The starting design is an 86-residue helical minibinder that lays its first two helices against a nucleotidyltransferase domain protein from Betaproteobacteria. All structures and binding changes described here are computed predictions, not measurements.

Target sequence: MAWIDEAALCLTGKLPEGSRLIVFGSQARGDARLDSDVDLLVIEPEVSNRFAEMARISTLLGQKLIPADVVVLSAAAFERQKSIINTLAWRADREGSLHEFAA

Starting design: SEERRRRRKRIVRNLAKLLEMAGGTLANEPERIRGRMPDYIRIAKALKELIQELERIADPEIRRALEALEEMASALIRAFEAANRQ

Co-folded model of the target and the binder:
């Protein structure tokens, strides 16, 4: 739990307006599904380069020794994927704990 | 402690995934990143710097894994630089 709160604090002001953070806390929920190593799903209004954004966020967190496993999706990709069973988006929509950043 | 060791192991695994993803994109889909090579170079260098920072505080087992990742990051930087010149 503590490092998830650290991650949210670390990313405050570092994400585009309208971004959403869905937290998959293995310590909090005990989820052992196929995607059990994903801790943070970051949903941004638009994403031009998923690798660059995942690396940027992972670098910010890693510099603070926060061990979050991060996946980034655009809002459009999230909406498309959340209806597809067993995708990360589907599970995040049903099982994740949402942390929203104010616009 | 156990918690600190667990945190570091997860960070190492996460960095490996990122480097493998970058390498795979360059190897399999270079046209998708052709105009973005400078961004990939900058990001790979930032990841290498993080790896080097983590090496200074890691125990020997984790440090050896980080050193392997540093070599991988260096190889990726060279590959992206070469691709960028084309």
């Amino acid at each position: 739990m503590a490092w998830i709160d650290e991650a949210a604090l670390c990313l405050t002001g570092k994400l585009p307006e309208g971004s959403r953070l869905i937290v998959f806390g293995s310590q909090a929920r005990g989820d052992a599904r196929l995607d059990s190593d994903v801790d943070l799903l970051v949903i941004e209004p638009e994403v031009s380069n998923r690798f660059a954004e995942m690396a940027r966020i992972s670098t910010l967190l890693g510099q603070k020794l926060i061990p979050a496993d991060v996946v980034v999706l655009s809002a459009a990709a999230f909406e498309r994927q959340k209806s597809i069973i067993n995708t990360l988006a589907w599970r995040a929509d049903r099982e994740g704990s949402l942390h929203e950043f104010a616009a | 402690s156990e918690e600190r060791r667990r945190r570091r192991k997860r960070i190492v695994r996460n960095l490996a995934k990122l480097l493998e993803m970058a390498g795979g994109t360059l190897a399999n889909e270079p046209e998708r990143i052709r105009g973005r090579m400078p961004d990939y170079i900058r990001i790979a260098k930032a990841l290498k710097e993080l790896i080097q920072e983590l090496e200074r505080i890691a125990d020997p087992e984790i440090r050896r894994a980080l050193e392997a990742l540093e070599e991988m990051a260096s190889a990726l930087i060279r590959a992206f630089e070469a691709a960028n010149r084309q």

Binder helix 1 faces an acidic patch, where R7 pairs with target E6, R10 with target D39, and K17 with target D37 and D69. Between these salt bridges, binder I11 rests on the target's L65–P67 loop, whose backbone also accepts a hydrogen bond from R7. Binder L18, M21 and A22 gather around target F51, joined from helix 2 by Y40 and I43. Each variant is made from, and compared with, the working design, meaning the best one so far.

L47E yields a binder predicted to grip the target less firmly than the starting design. The helix 2 leucine lightly brushes target F51, A55 and T59, whereas the glutamate variant cannot be placed reliably. A carboxylate is probably costly to shield from water beside this largely nonpolar surface.

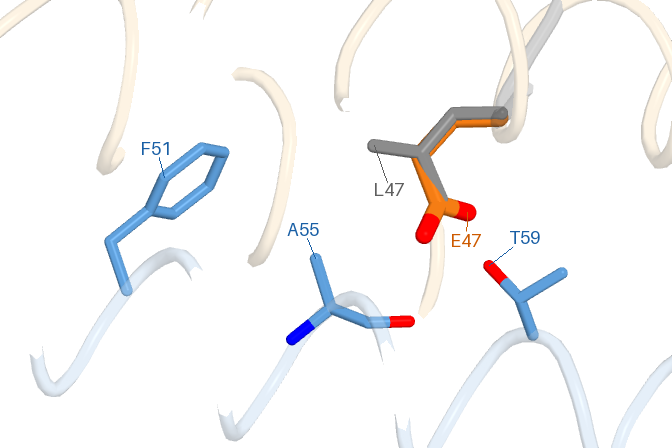
Binder L47E, overlaid on the earlier pose near target F51, A55 and T59, with the old side chain gray, the new one orange and target residues blue. Each close-up shows one of several predicted models, with close polar atoms joined by dashes; the discussion ignores those that don't recur across predictions.

The L18Y substitution reduces predicted affinity. Leucine, on helix 1, sits against target F51 and M54, and with tyrosine the binding arrangement becomes uncertain. The longer, rigid ring and its hydroxyl may not fit the space that leucine occupies.

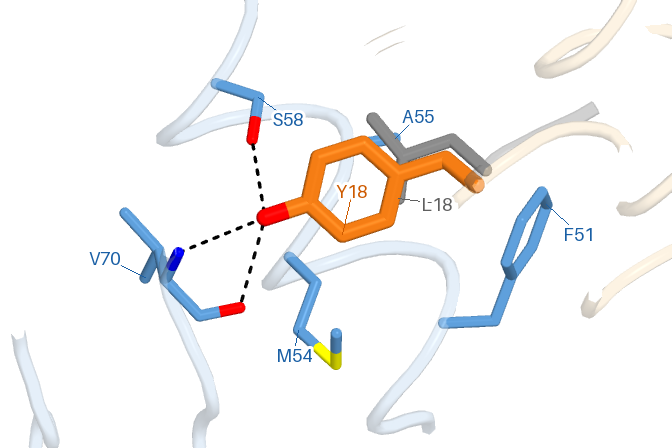
Binder L18Y with target F51, M54, A55, S58 and V70.

For E53D, computed affinity stays about as it is, and the mutation is not kept. The helix 2 glutamate only grazes target Q63, and the shorter aspartate has no lasting partner, suggesting that little rests on this position. Binder R7 also loses its hydrogen bond to the target L65 backbone, at no evident cost.

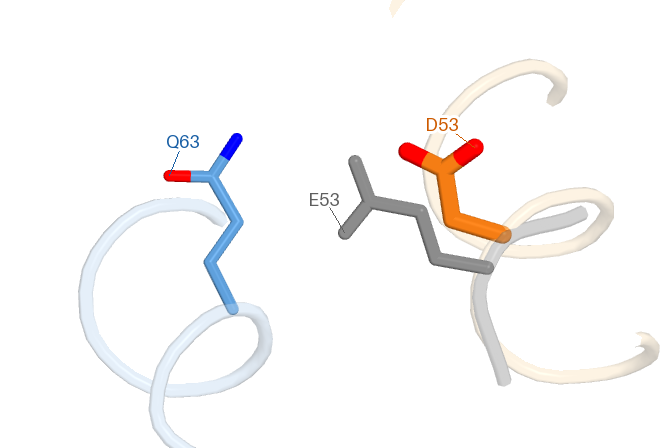
Binder E53D beside target Q63.

R36Q gives a binder expected to hold the target more firmly, and it enters the working design. On helix 2, arginine's hydrogen bond to the backbone of target S48 gives way to one between glutamine and target N49. A neutral amide that can both donate and accept may suit this polar loop better than a long, charged side chain.

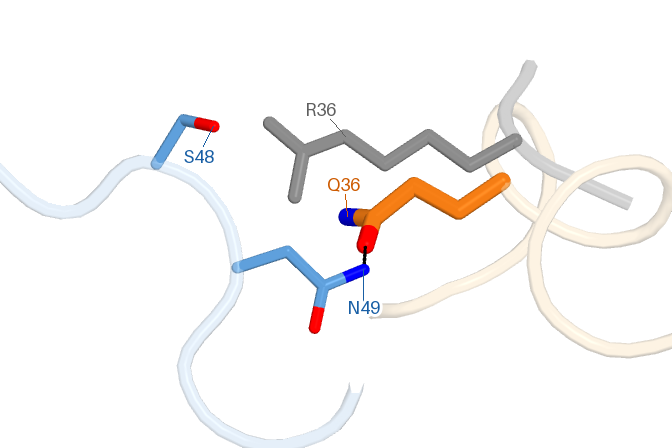
Binder R36Q with target S48 and N49.

The Y40F substitution is roughly neutral for predicted affinity, so tyrosine stays. Either ring lies against target F51, which suggests that the hydroxyl adds little. Farther along helix 2, binder I57 loses its contact with target L65.

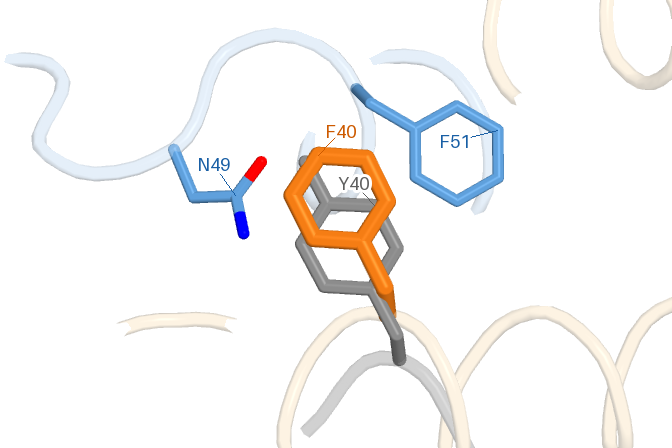
Binder Y40F near target N49 and F51.

With R10K, modelled affinity improves, and the mutation is carried forward. In the working design, the arginine forms a salt bridge to target D39 but no longer leans on target P67 as it does in the starting design. Lysine makes both contacts, perhaps because its slimmer chain can lie along the proline while still presenting a positive charge to the aspartate.

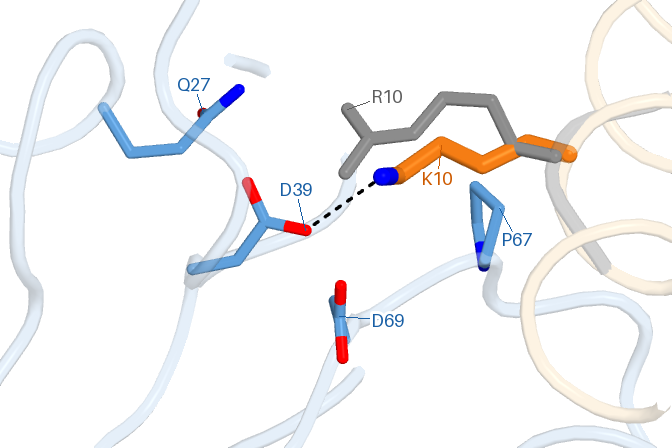
Binder R10K among target Q27, D39, P67 and D69.

L18R yields a binder predicted to grip far less firmly than the working design. Leucine's packing against target F51 and M54 is replaced by a complex with no dependable arrangement. Together with the tyrosine result, this suggests a site that prefers a moderately sized hydrophobic residue and is especially intolerant of a long, charged one.

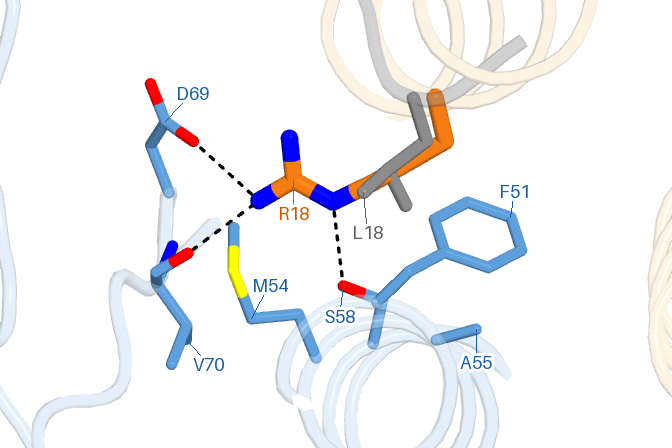
Binder L18R with target F51, M54, A55, S58, D69 and V70.

The binder's D39E substitution has little effect on computed affinity and is not adopted. The helix 2 aspartate scarcely reaches target N49, while the longer glutamate hydrogen-bonds to it. Elsewhere, binder K17 gains a bond to the backbone of target D37 and binder R7 loses its bond to that of target L65, so the gains and the loss may cancel.

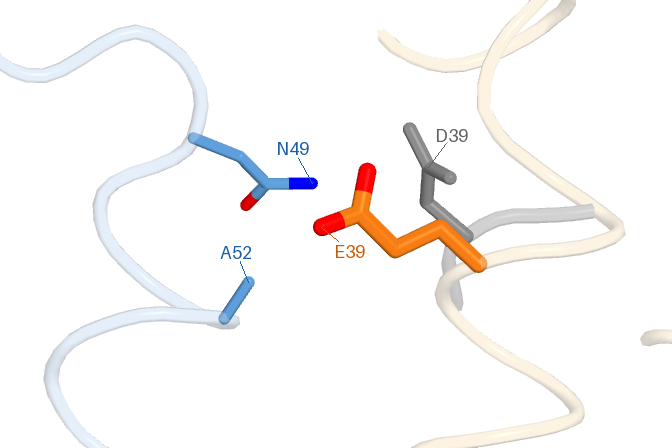
Binder D39E near target N49 and A52.

In the case of I11T, predicted affinity weakens. Isoleucine nestles against target L65, I66 and P67, but threonine only skims these residues and G62. Binder N14 also loses a hydrogen bond to the target P67 backbone, and binder I57 comes away from target L65. The smaller, more polar side chain probably covers this hydrophobic loop too poorly to keep its neighbours seated.

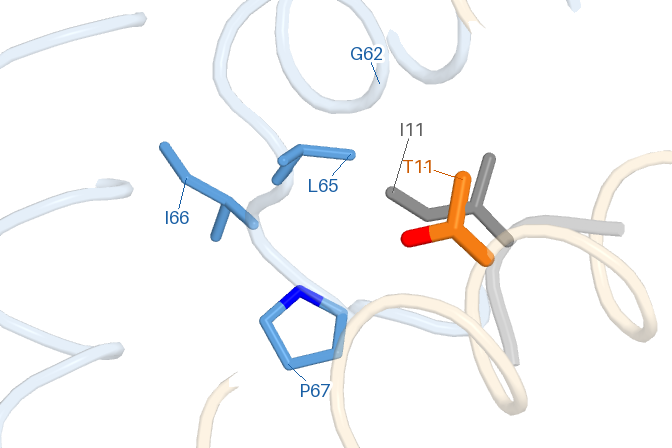
Binder I11T with target G62, L65, I66 and P67.

R7L produces a binder expected to hold the target much less firmly. Arginine does three jobs here, pairing with target E6, hydrogen-bonding to the L65 backbone and resting on P67. The leucine variant has no trustworthy placement, plausibly because a hydrocarbon side chain can replace neither polar interaction.

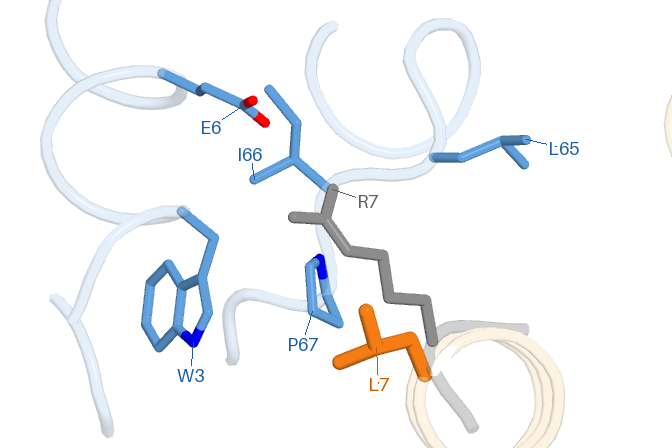
Binder R7L among target W3, E6, L65, I66 and P67.

The I43V substitution enhances predicted affinity and joins the working design. Valine keeps isoleucine's contacts with target F51 and A52 despite having one carbon fewer. Binder L47 now settles on F51, and binder Q36 moves its hydrogen bond from target N49 to the S48 backbone. The smaller side chain may let helix 2 sit more snugly.

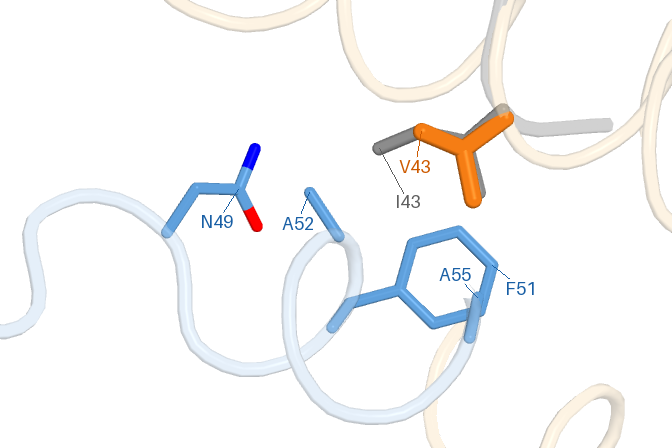
Binder I43V with target N49, F51, A52 and A55.

With N14R, computed affinity falls sharply. The helix 1 asparagine hydrogen-bonds to the backbone of target P67 and A68 and lies against D69. Arginine keeps only the D69 contact and forms no salt bridge, despite its acidic surroundings. Helix 2 contacts change as well: Q36 returns to target N49, L47 leaves target F51, and L50 meets target G62. A short amide matched to the backbone appears to be worth much more here than added charge.

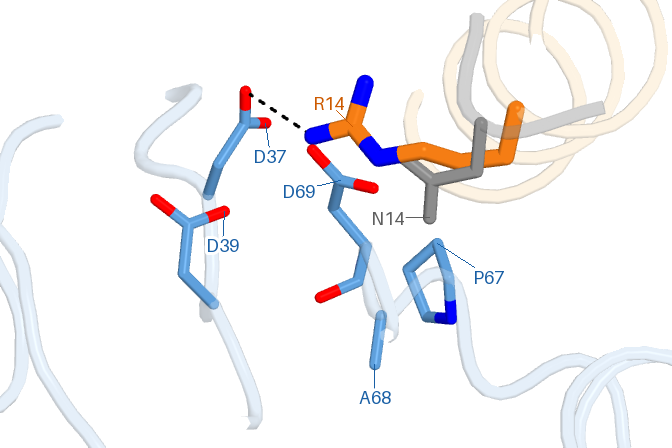
Binder N14R among target D37, D39, P67, A68 and D69.

K17E yields a binder with a looser predicted grip. In the working design, lysine forms a salt bridge with target D69, and glutamate instead puts a negative charge close to that aspartate. Exchanging attraction for repulsion is the likely cause.

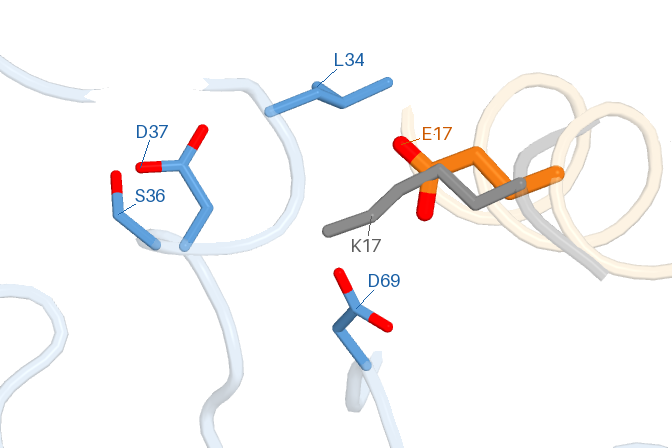
Binder K17E near target L34, S36, D37 and D69.

The R4W substitution is about neutral for modelled affinity and is not retained. The arginine, near the start of helix 1, has no persistent contact with the target, whereas tryptophan reaches target L65. Extra hydrophobic contact at this edge of the interface seems to bring little.

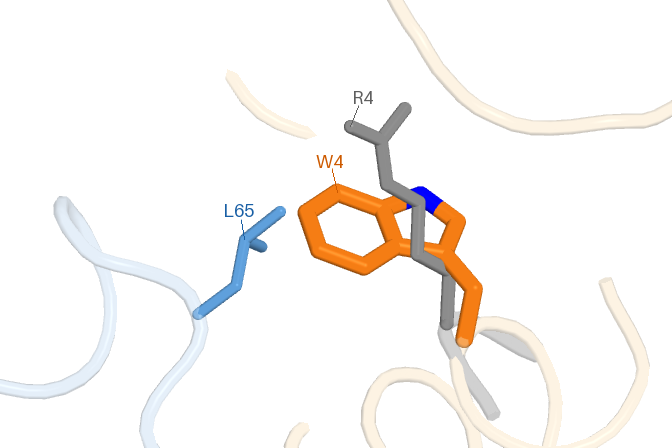
Binder R4W beside target L65.

For Q36N, predicted affinity declines. Glutamine hydrogen-bonds to the target S48 backbone, but asparagine, one methylene shorter, merely brushes target N49. Binder L18 gains contacts with target F51 and A55 without making up the difference. Position 36 therefore seems to need sufficient reach as well as an amide.

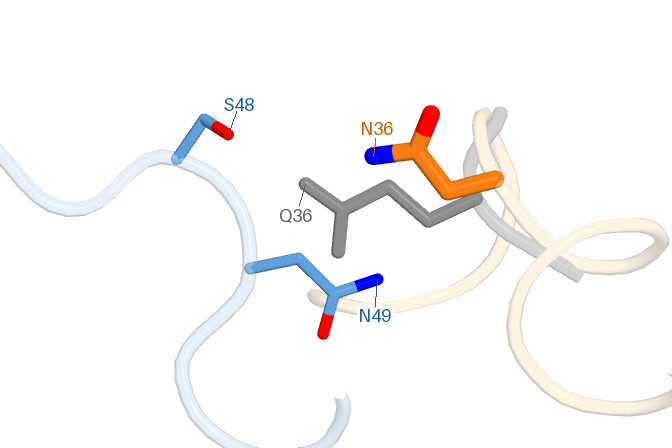
Binder Q36N with target S48 and N49.

A22L gives a binder expected to hold the target less firmly. Alanine sits against target F51, yet the larger leucine finds no stable contact. Binder V43 and L47 both lose F51, and L47 also loses target A55, although binder Q36, V43 and L50 pick up target N49, A55 and G62, respectively. The added bulk probably disturbs how the two helices close around the phenylalanine.

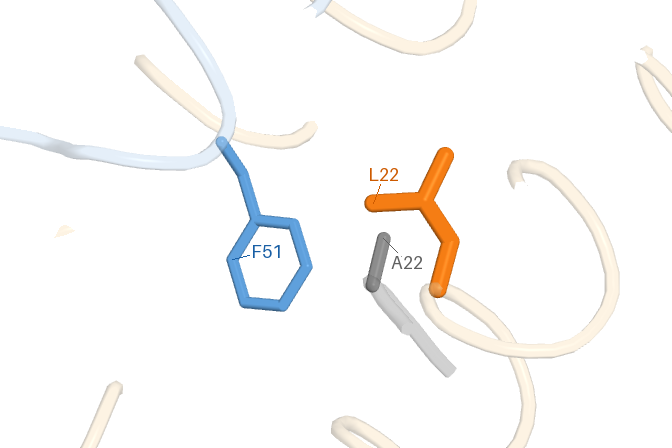
Binder A22L beside target F51.

The R8L substitution raises predicted affinity and is kept. Both side chains make only glancing contact with target L65, so the contacts at this helix 1 position do not explain the gain. The effect may be indirect: binder L18, V43 and L50 gain packing against target F51, A55 and G62, respectively, while binder L47 loses F51.

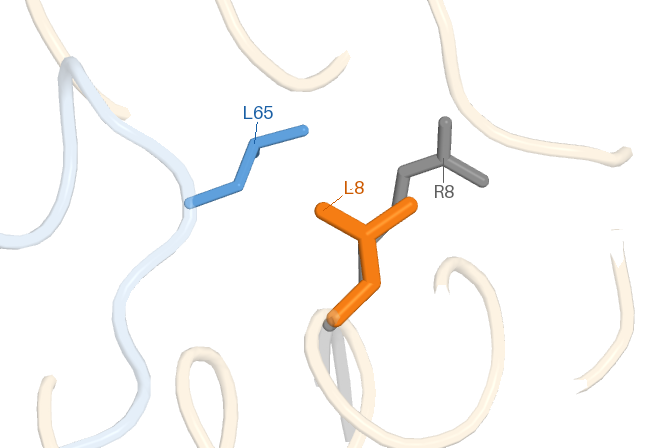
Binder R8L beside target L65.

The best design overall combines R8L, R10K, R36Q and I43V. It is predicted to bind far better than the starting design, and its interface is modelled with confidence.

Final design: SEERRRRLKKIVRNLAKLLEMAGGTLANEPERIRGQMPDYIRVAKALKELIQELERIADPEIRRALEALEEMASALIRAFEAANRQ

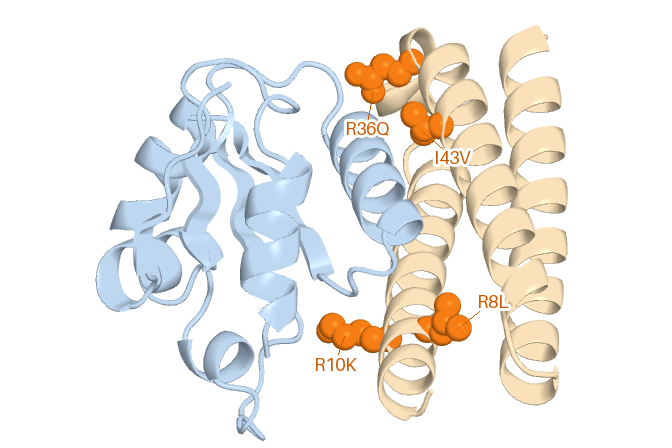
The final complex, with the target pale blue, the binder pale orange and the side chains that differ from the start as orange spheres.

The predictions favor a binder that meets the target's acidic residues with positive charges along helix 1: arginine at position 7 for target E6, lysine at 10 for target D39, and lysine at 17 for target D37 and D69. Between them, the target's L65–A68 loop is best served by a hydrophobic isoleucine at 11 and a backbone-bonding asparagine at 14. Around target F51, the preference is for closely fitted nonpolar side chains, with leucine at binder positions 18 and 47, alanine at 22, valine at 43 and either tyrosine or phenylalanine at 40. Glutamine at 36 suits the target's S48–N49 loop, and leucine is favored over arginine at 8, though the reason is unclear.

On the binder, the predictions argue against charge at 18 or 47, extra bulk at 14, 18 or 22, a smaller polar residue at 11, a shorter amide at 36, and loss or reversal of the positive charge at 7 or 17. An added peripheral contact, as at 4 or 39, is not enough by itself to improve predicted binding.